Q: What surface does the binder cover on this alphaproteobacterial CYTH domain-containing protein? The starting binder is a 64-residue miniprotein.

Target: MGTEIERKFLVIGDDWREKAGPGQPLRQGYLTPKGATSVRIRCAAEEAFLTIKGETHGLARPEFEYEIPVAEAEEMLRTLCIGPPLEKMRYRVEHGGLTWDVDVFSGRHTGLVLAEVELTEAAQHVDLPSWVEAEVTHDPRYRNAALAEGDVPPPGSRIP

Starting binder: SDEMIRELIAIARRLAEVDPGSPEFQKLLAELIKLARELAKSKGHPDGVRVRFRRRRRDDDDRD

Predicted complex (target, then binder):
């Protein structure tokens, strides 16, 4: 059992691409409506996962993640998840001694770009890159579960 | 174990068939969380640390 600690930011511009690795397509959906607890199915290439996320406590959110058969995950995404799968391209970007995940959304959230950084401690110092903007860590509108239900993020997403 | 993973998937599938506003949904969700905690404990993962792909498979993988 473990807890996820992360911070989330809106991304401005594309300077981050200079240091980004290759993108990884992700498709994901939720078996639970948006809320404090979520059950997520995610497909990434030839791997698939079932993730249970609990209520956020400060910057930490408990997370239990298990690899599941791809065929099971694909069926669940197609037939059981709330709404169409959320689609994004995830890039890994090194900055300030930390690895950032930059998610470029497609489909119904085209234009949205979010950056996440995973921390080992809640009070860890984070050297913010120039390409991040507003922190949205505690804004429920930018949780993937909310995006999957089709909510439109506010115009402050600021991505061309 | 594989059997516990299959049980987890089965409960998750049942959860998707139940009205999210119902008491049965809350009971299934609680059962799912309880099973997930038992599975995490049986694998010996450190207390208070996220159960992640990285912690179970890729502790020493320097590519990610």
């Amino acid at each position: 059992m473990g807890t996820e600690i992360e911070r989330k930011f809106l991304v401005i511009g594309d300077d981050w691409r200079e240091k980004a690795g290759p993108g990884q397509p992700l498709r994901q959906g939720y078996l639970t409506p948006k809320g404090a607890t979520s059950v997520r199915i995610r497909c990434a290439a030839e791997e698939a996962f079932l993730t249970i996320k609990g209520e956020t406590h400060g910057l930490a959110r408990p997370e239990f993640e298990y690899e599941i058969p791809v065929a099971e995950a694909e069926e669940m995404l197609r037939t059981l998840c709330i709404g169409p799968p959320l689609e994004k391209m995830r890039y890994r970007v090194e900055h300030g001694g930390l690895t950032w995940d930059v998610d470029v959304f497609s489909g119904r959230h085209t234009g949205l770009v979010l950056a996440e950084v995973e921390l080992t401690e809640a009070a860890q110092h984070v050297d913010l890159p120039s390409w991040v903007e507003a922190e949205v860590t505690h804004d429920p509108r930018y949780r993937n579960a909310a995006l999957a239900e089709g909510d439109v993020p506010p115009p402050g997403s600021r991505i061309p | 174990s594989d059997e516990m993973i299959r049980e987890l998937i089965a409960i998750a599938r049942r959860l998707a068939e139940v009205d999210p506003g119902s008491p049965e949904f809350q009971k299934l969700l609680a059962e799912l969380i309880k099973l997930a905690r038992e599975l995490a404990k049986s694998k010996g993962h450190p207390d208070g640390v996220r159960v992640r792909f990285r912690r179970r498979r890729r502790d020493d993988d320097d590519r990610d």

A: The site spans several strands, adjoining loops and a helix, although the starting binder cannot be placed confidently. All structures and effects on binding here come from computation, not experiment. Each mutant carries substitutions in the binder and is compared with the incumbent, the best design so far.

Q: What's the predicted effect of Ala16Met with Ala40Val on binding?

A: Negative. These enlarge an alanine in each of the binder's two helices, but neither design has a reliable pose to explain the loss.

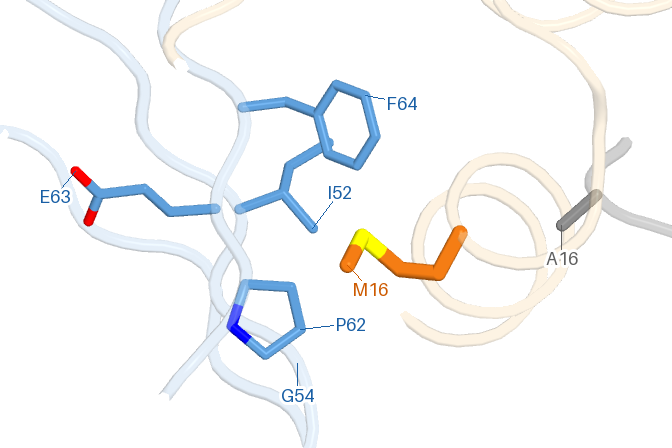
Ala16Met near target Ile52 and Phe64, with the old side chain gray, the new one orange and target residues blue. Each close-up shows one of several predicted models, with close polar atoms joined by dashes; a bond that most other predictions lack is treated as absent in the text.

Q: Is the Ala36Val, Arg50Asn mutant likely to gain or lose affinity?

A: It is predicted to lose affinity. Helix 2 gains a branched side chain and the following loop loses a charge; placement remains uncertain.

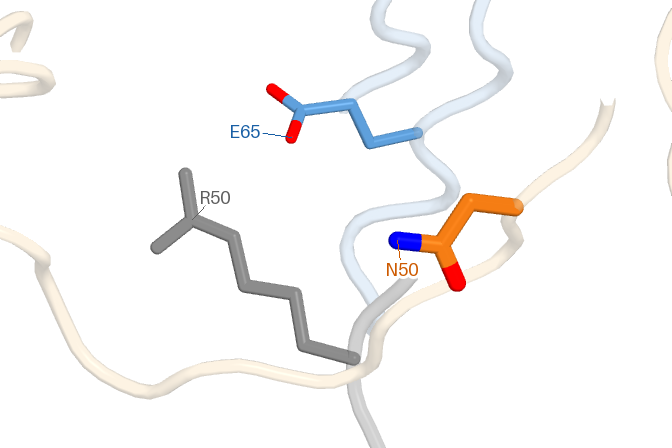
Arg50Asn near target Glu65.

Q: Evaluate Arg13Met with Arg50Glu: better binder, worse or equivalent?

A: About equivalent, as modelled. Helix 1 loses a positive charge and the loop has one reversed, still without a dependable pose. The starting design stays.

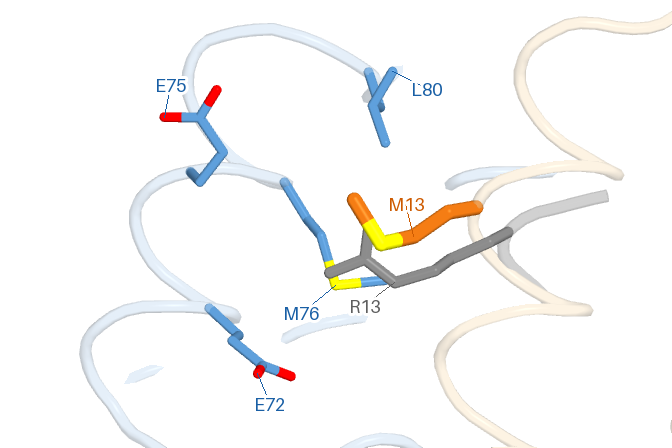
Arg13Met near target Glu72, Glu75, Met76 and Leu80.

Q: Would Ile5Phe with Phe25Ala make the binder better?

A: Probably not; the prediction is worse. Helix 1 gains an aromatic ring and helix 2 loses one, with no trustworthy contacts to show which matters.

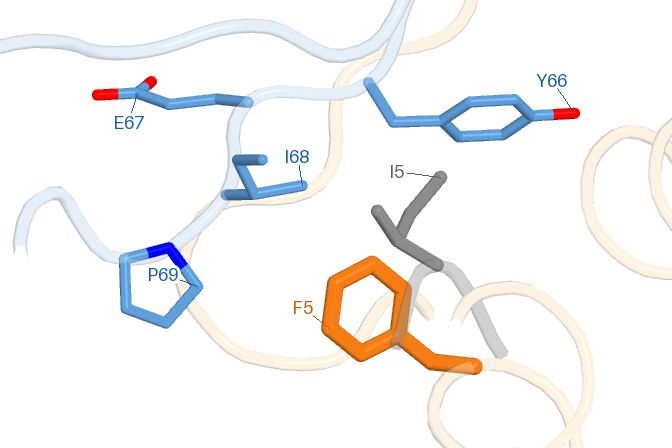
Ile5Phe near target Tyr66 and Ile68.

Q: Would one anticipate the Ile9Leu, Leu15His mutant to bind less well than the incumbent?

A: Yes, weaker binding is expected. Both substitutions lie in helix 1, one reshaping a hydrophobic side chain, the other introducing polarity. The docking is too uncertain to say more.

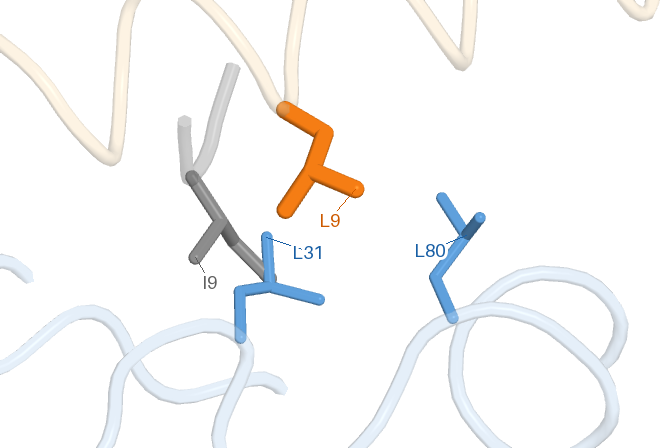
Ile9Leu near target Leu31 and Leu80.

Q: Is Ala36Val with Asp47Asn likely to make the binder stickier?

A: No, it is predicted to be less sticky. Valine returns to helix 2 while the loop loses a negative charge. Both Val36 mutants fare worse, but neither isolates that substitution or docks convincingly.

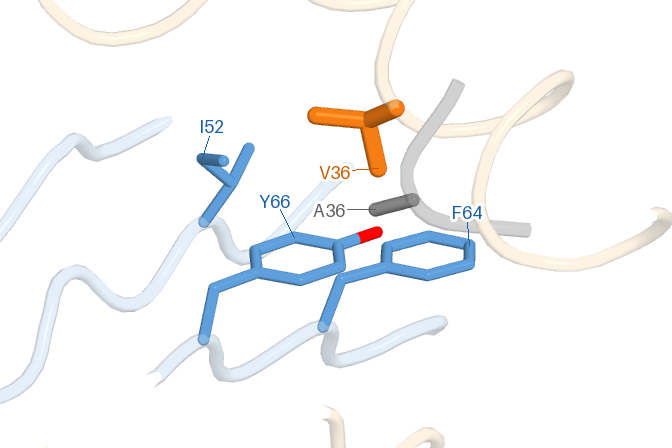
Ala36Val near target Ile52, Phe64 and Tyr66.

Q: What's the computed effect of Arg13Phe with Gly48Ala?

A: Negative. An aromatic replaces a charge in helix 1 and the loop loses a flexible glycine. Without a credible pose, the cause is unclear.

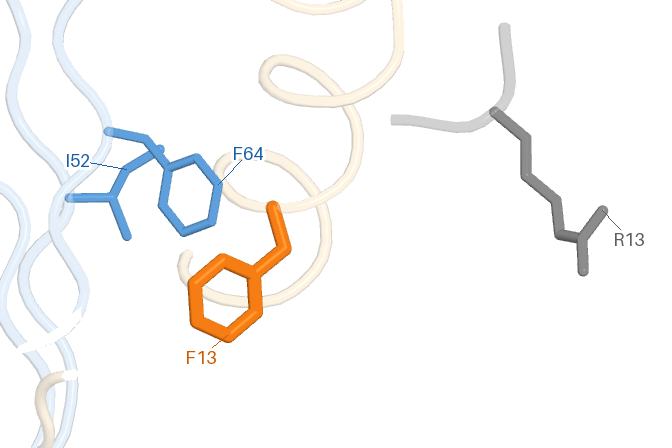
Arg13Phe near target Ile52 and Phe64.

Q: Should Val51Gly gain or lose affinity?

A: It is predicted to gain a great deal, and becomes the incumbent. The binder now docks confidently, yet its loop residue Gly51 makes no lasting contact with the target. Glycine's small size or backbone freedom may let the loop accommodate a better arrangement.

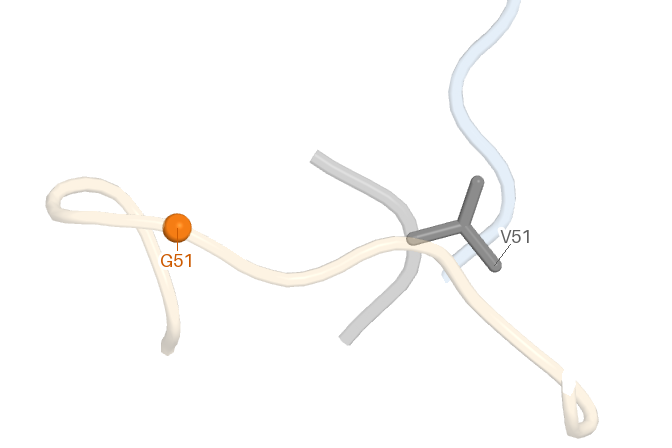
Val51Gly, with no target residue close enough to draw.

Q: Evaluate Val18Ala with Arg57Pro: better, worse or equivalent?

A: A better binder in the prediction, so both carry forward. Loop position 18 has no persistent target contact either way. In the binder's tail, Arg57 forms a salt bridge with target Glu6, which proline gives up.

The pose shifts, and binder Ala16 now packs against target Leu31. Meanwhile, binder Ile9, Arg13 and Arg55 lose contacts with target Met76, Glu72 and Glu4, respectively. These mostly lost contacts do not explain the improvement.

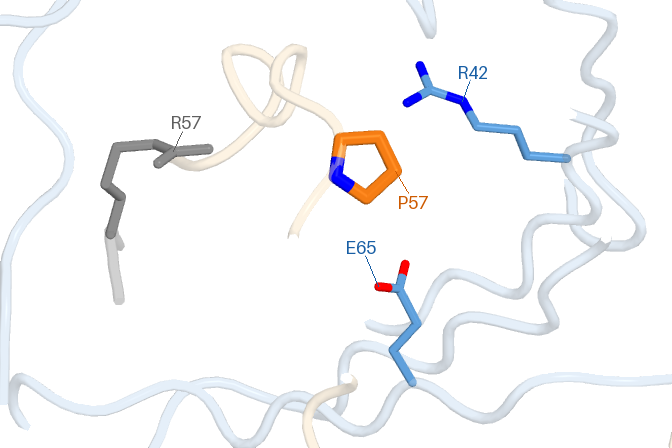
Arg57Pro near target Arg42 and Glu65.

Q: Would the reversion Gly51Val make the binder better?

A: Probably not; it is modelled as far worse. Gly51 only grazes target Glu65 and Tyr66, whereas valine packs against target Phe64. The binder moves and picks up other contacts, including Arg13's salt bridge to target Glu72. But its Leu8 leaves target Ile52, and its Ala40 and Lys43 leave target Tyr66. Valine seems to favor a poorer overall fit.

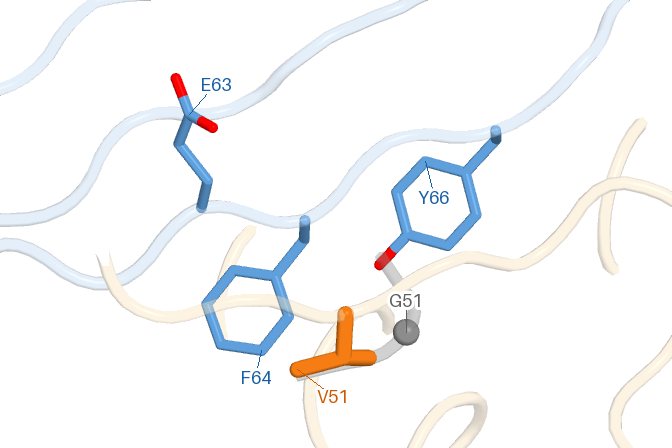
Gly51Val near target Glu63, Phe64 and Tyr66.

Q: Would one anticipate weaker binding from Ile5Lys?

A: Yes, much weaker binding is predicted. In helix 1, Ile5 rests against target Tyr66; with lysine, the pose is no longer reliable. A charged side chain probably suits that aromatic surface poorly.

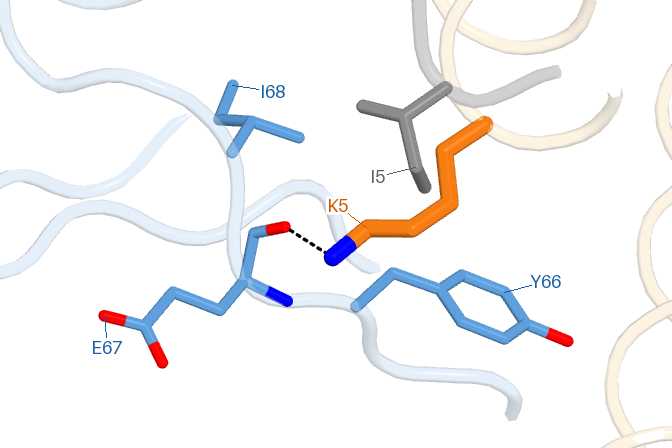
Ile5Lys near target Tyr66, Glu67 and Ile68.

Q: Is Ala16Gly with Asp59Arg likely to make the binder stickier?

A: Yes, it is computed to be stickier, and becomes the incumbent. Ala16 in helix 1 packs against target Leu31 and Leu80, which glycine merely brushes. Tail position 59 holds no steady contact with either charge.

As the pose adjusts, binder Arg13 regains its salt bridge with target Glu72 and binder Phe25 meets target Pro33. Binder Leu8, Ile9 and Phe53 lose packing against target Ile52, Glu72 and Phe49, respectively. Removing a methyl group may let helix 1 settle differently, or the added positive charge may suit the target's acidic residues; the pair cannot be separated.

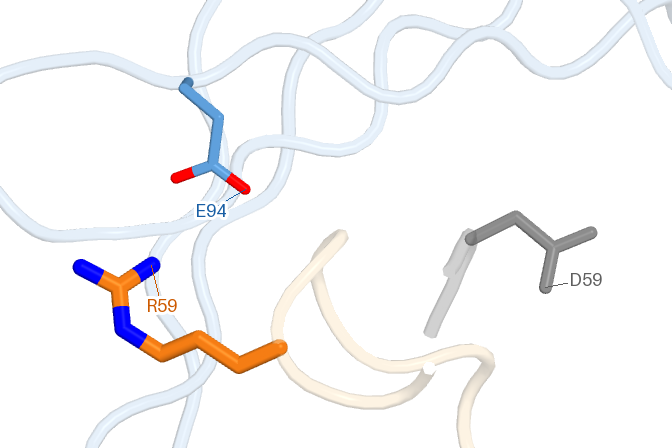
Asp59Arg near target Glu94.

Q: What's the predicted effect of Arg13Gly with Arg58Met?

A: Strongly negative. Binder Arg13 forms salt bridges with target Glu72 and Glu75 and lies against target Met76 and Leu80, while Arg58 in the tail scarcely reaches target Glu94. The mutant cannot be placed confidently. Losing Arg13 is the likelier cause in this pose, and glycine may also weaken the helix, but neither substitution is tested alone.

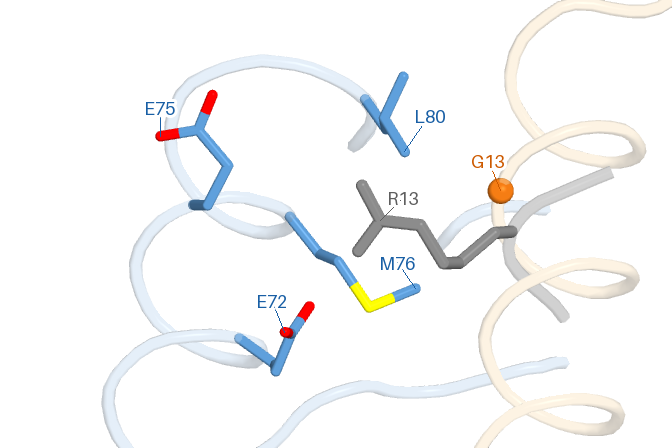
Arg13Gly near target Glu72, Glu75, Met76 and Leu80.

Q: Is the Gly48Leu, Gly51Val mutant likely to gain or lose affinity?

A: It is predicted to lose a great deal. Gly48 only skims target Phe64, and Gly51 has no stable contact. Leu48 instead packs against target Tyr66, and Val51 against target Met1 and Phe64. The pose shifts, with binder Asp47 and Val49 forming backbone hydrogen bonds to target Glu67 and Glu65. These extra contacts do not account for the loss, but Val51 is already unfavorable alone in an earlier incumbent.

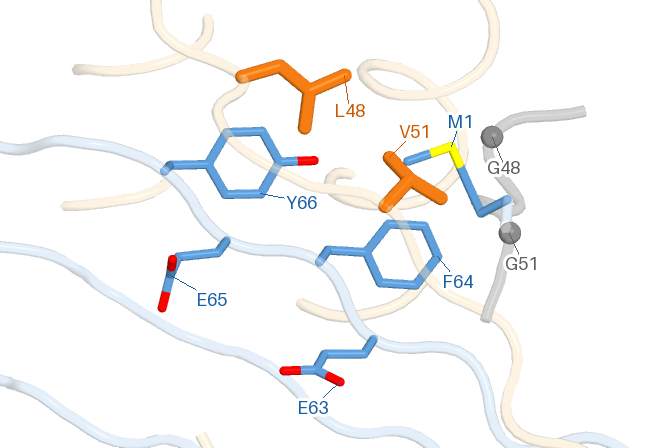
Gly48Leu and Gly51Val near target Met1, Phe64 and Tyr66.

Q: Evaluate Leu39Phe with Ala40Leu: better, worse or equivalent?

A: A far worse binder, as modelled. In helix 2, Leu39 lies against target Tyr66, while Ala40 packs against target Phe64 and hydrogen-bonds to target Tyr66 through its backbone. Enlarging both leaves no dependable pose, perhaps because the helix can no longer approach those rings closely.

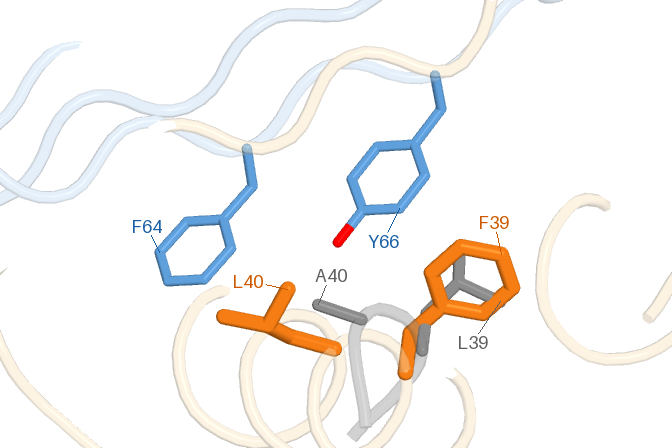
Leu39Phe and Ala40Leu near target Phe64 and Tyr66.

Q: Would Ala12Pro with Arg59Gln make the binder better?

A: Probably not; the prediction is far worse. Binder Ala12 lightly touches target Leu31 and Leu50, Arg59 has no lasting contact, and the mutant's placement is uncertain. Proline plausibly disrupts helix 1, although the tail's lost charge could contribute.

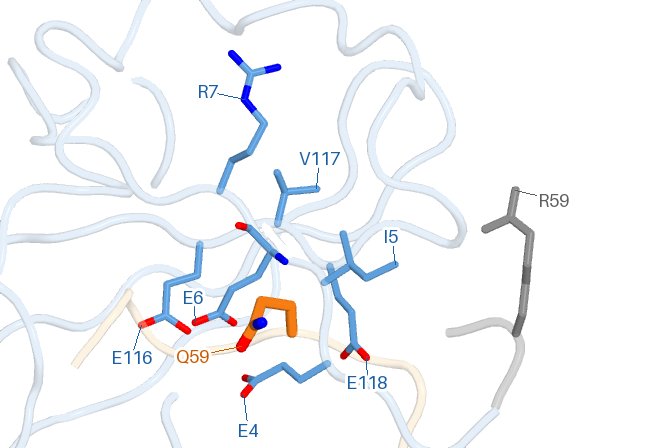
Arg59Gln near target Glu4, Glu6, Glu116 and Glu118.

Q: Which design comes out best overall?

A: The one carrying Ala16Gly, Val18Ala, Val51Gly, Arg57Pro and Asp59Arg. It has a confidently modelled interface and is predicted to bind far better than the start.

Final binder: SDEMIRELIAIARRLGEADPGSPEFQKLLAELIKLARELAKSKGHPDGVRGRFRRRPRRDDDRD

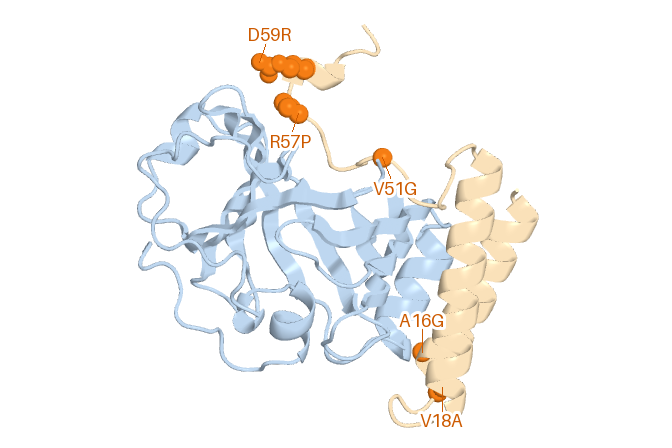
The final complex, with the target pale blue, the binder pale orange and side chains that differ from the start as orange spheres.

Q: What does this target want from a binder?

A: The predictions favor hydrophobic packing around target Tyr66 and Phe64. Binder Ile5, Leu8 and Leu39 lie against the tyrosine and Arg37 against the phenylalanine. The small Ala36 and Ala40 pack against that phenylalanine and offer backbone hydrogen bonds to the tyrosine.

Around this core, binder Ile9 meets target Ile68, Leu15 and Leu32 meet target Val39, and Pro20 and Phe25 meet target Pro33. At binder position 13, a long, positively charged side chain suits target Glu72 and Glu75.

The clearest predicted preferences are glycine over valine at binder position 51 and isoleucine over lysine at 5. Paired substitutions argue more tentatively against added bulk at 36, 39 and 40, glycine at 13 and proline within helix 1.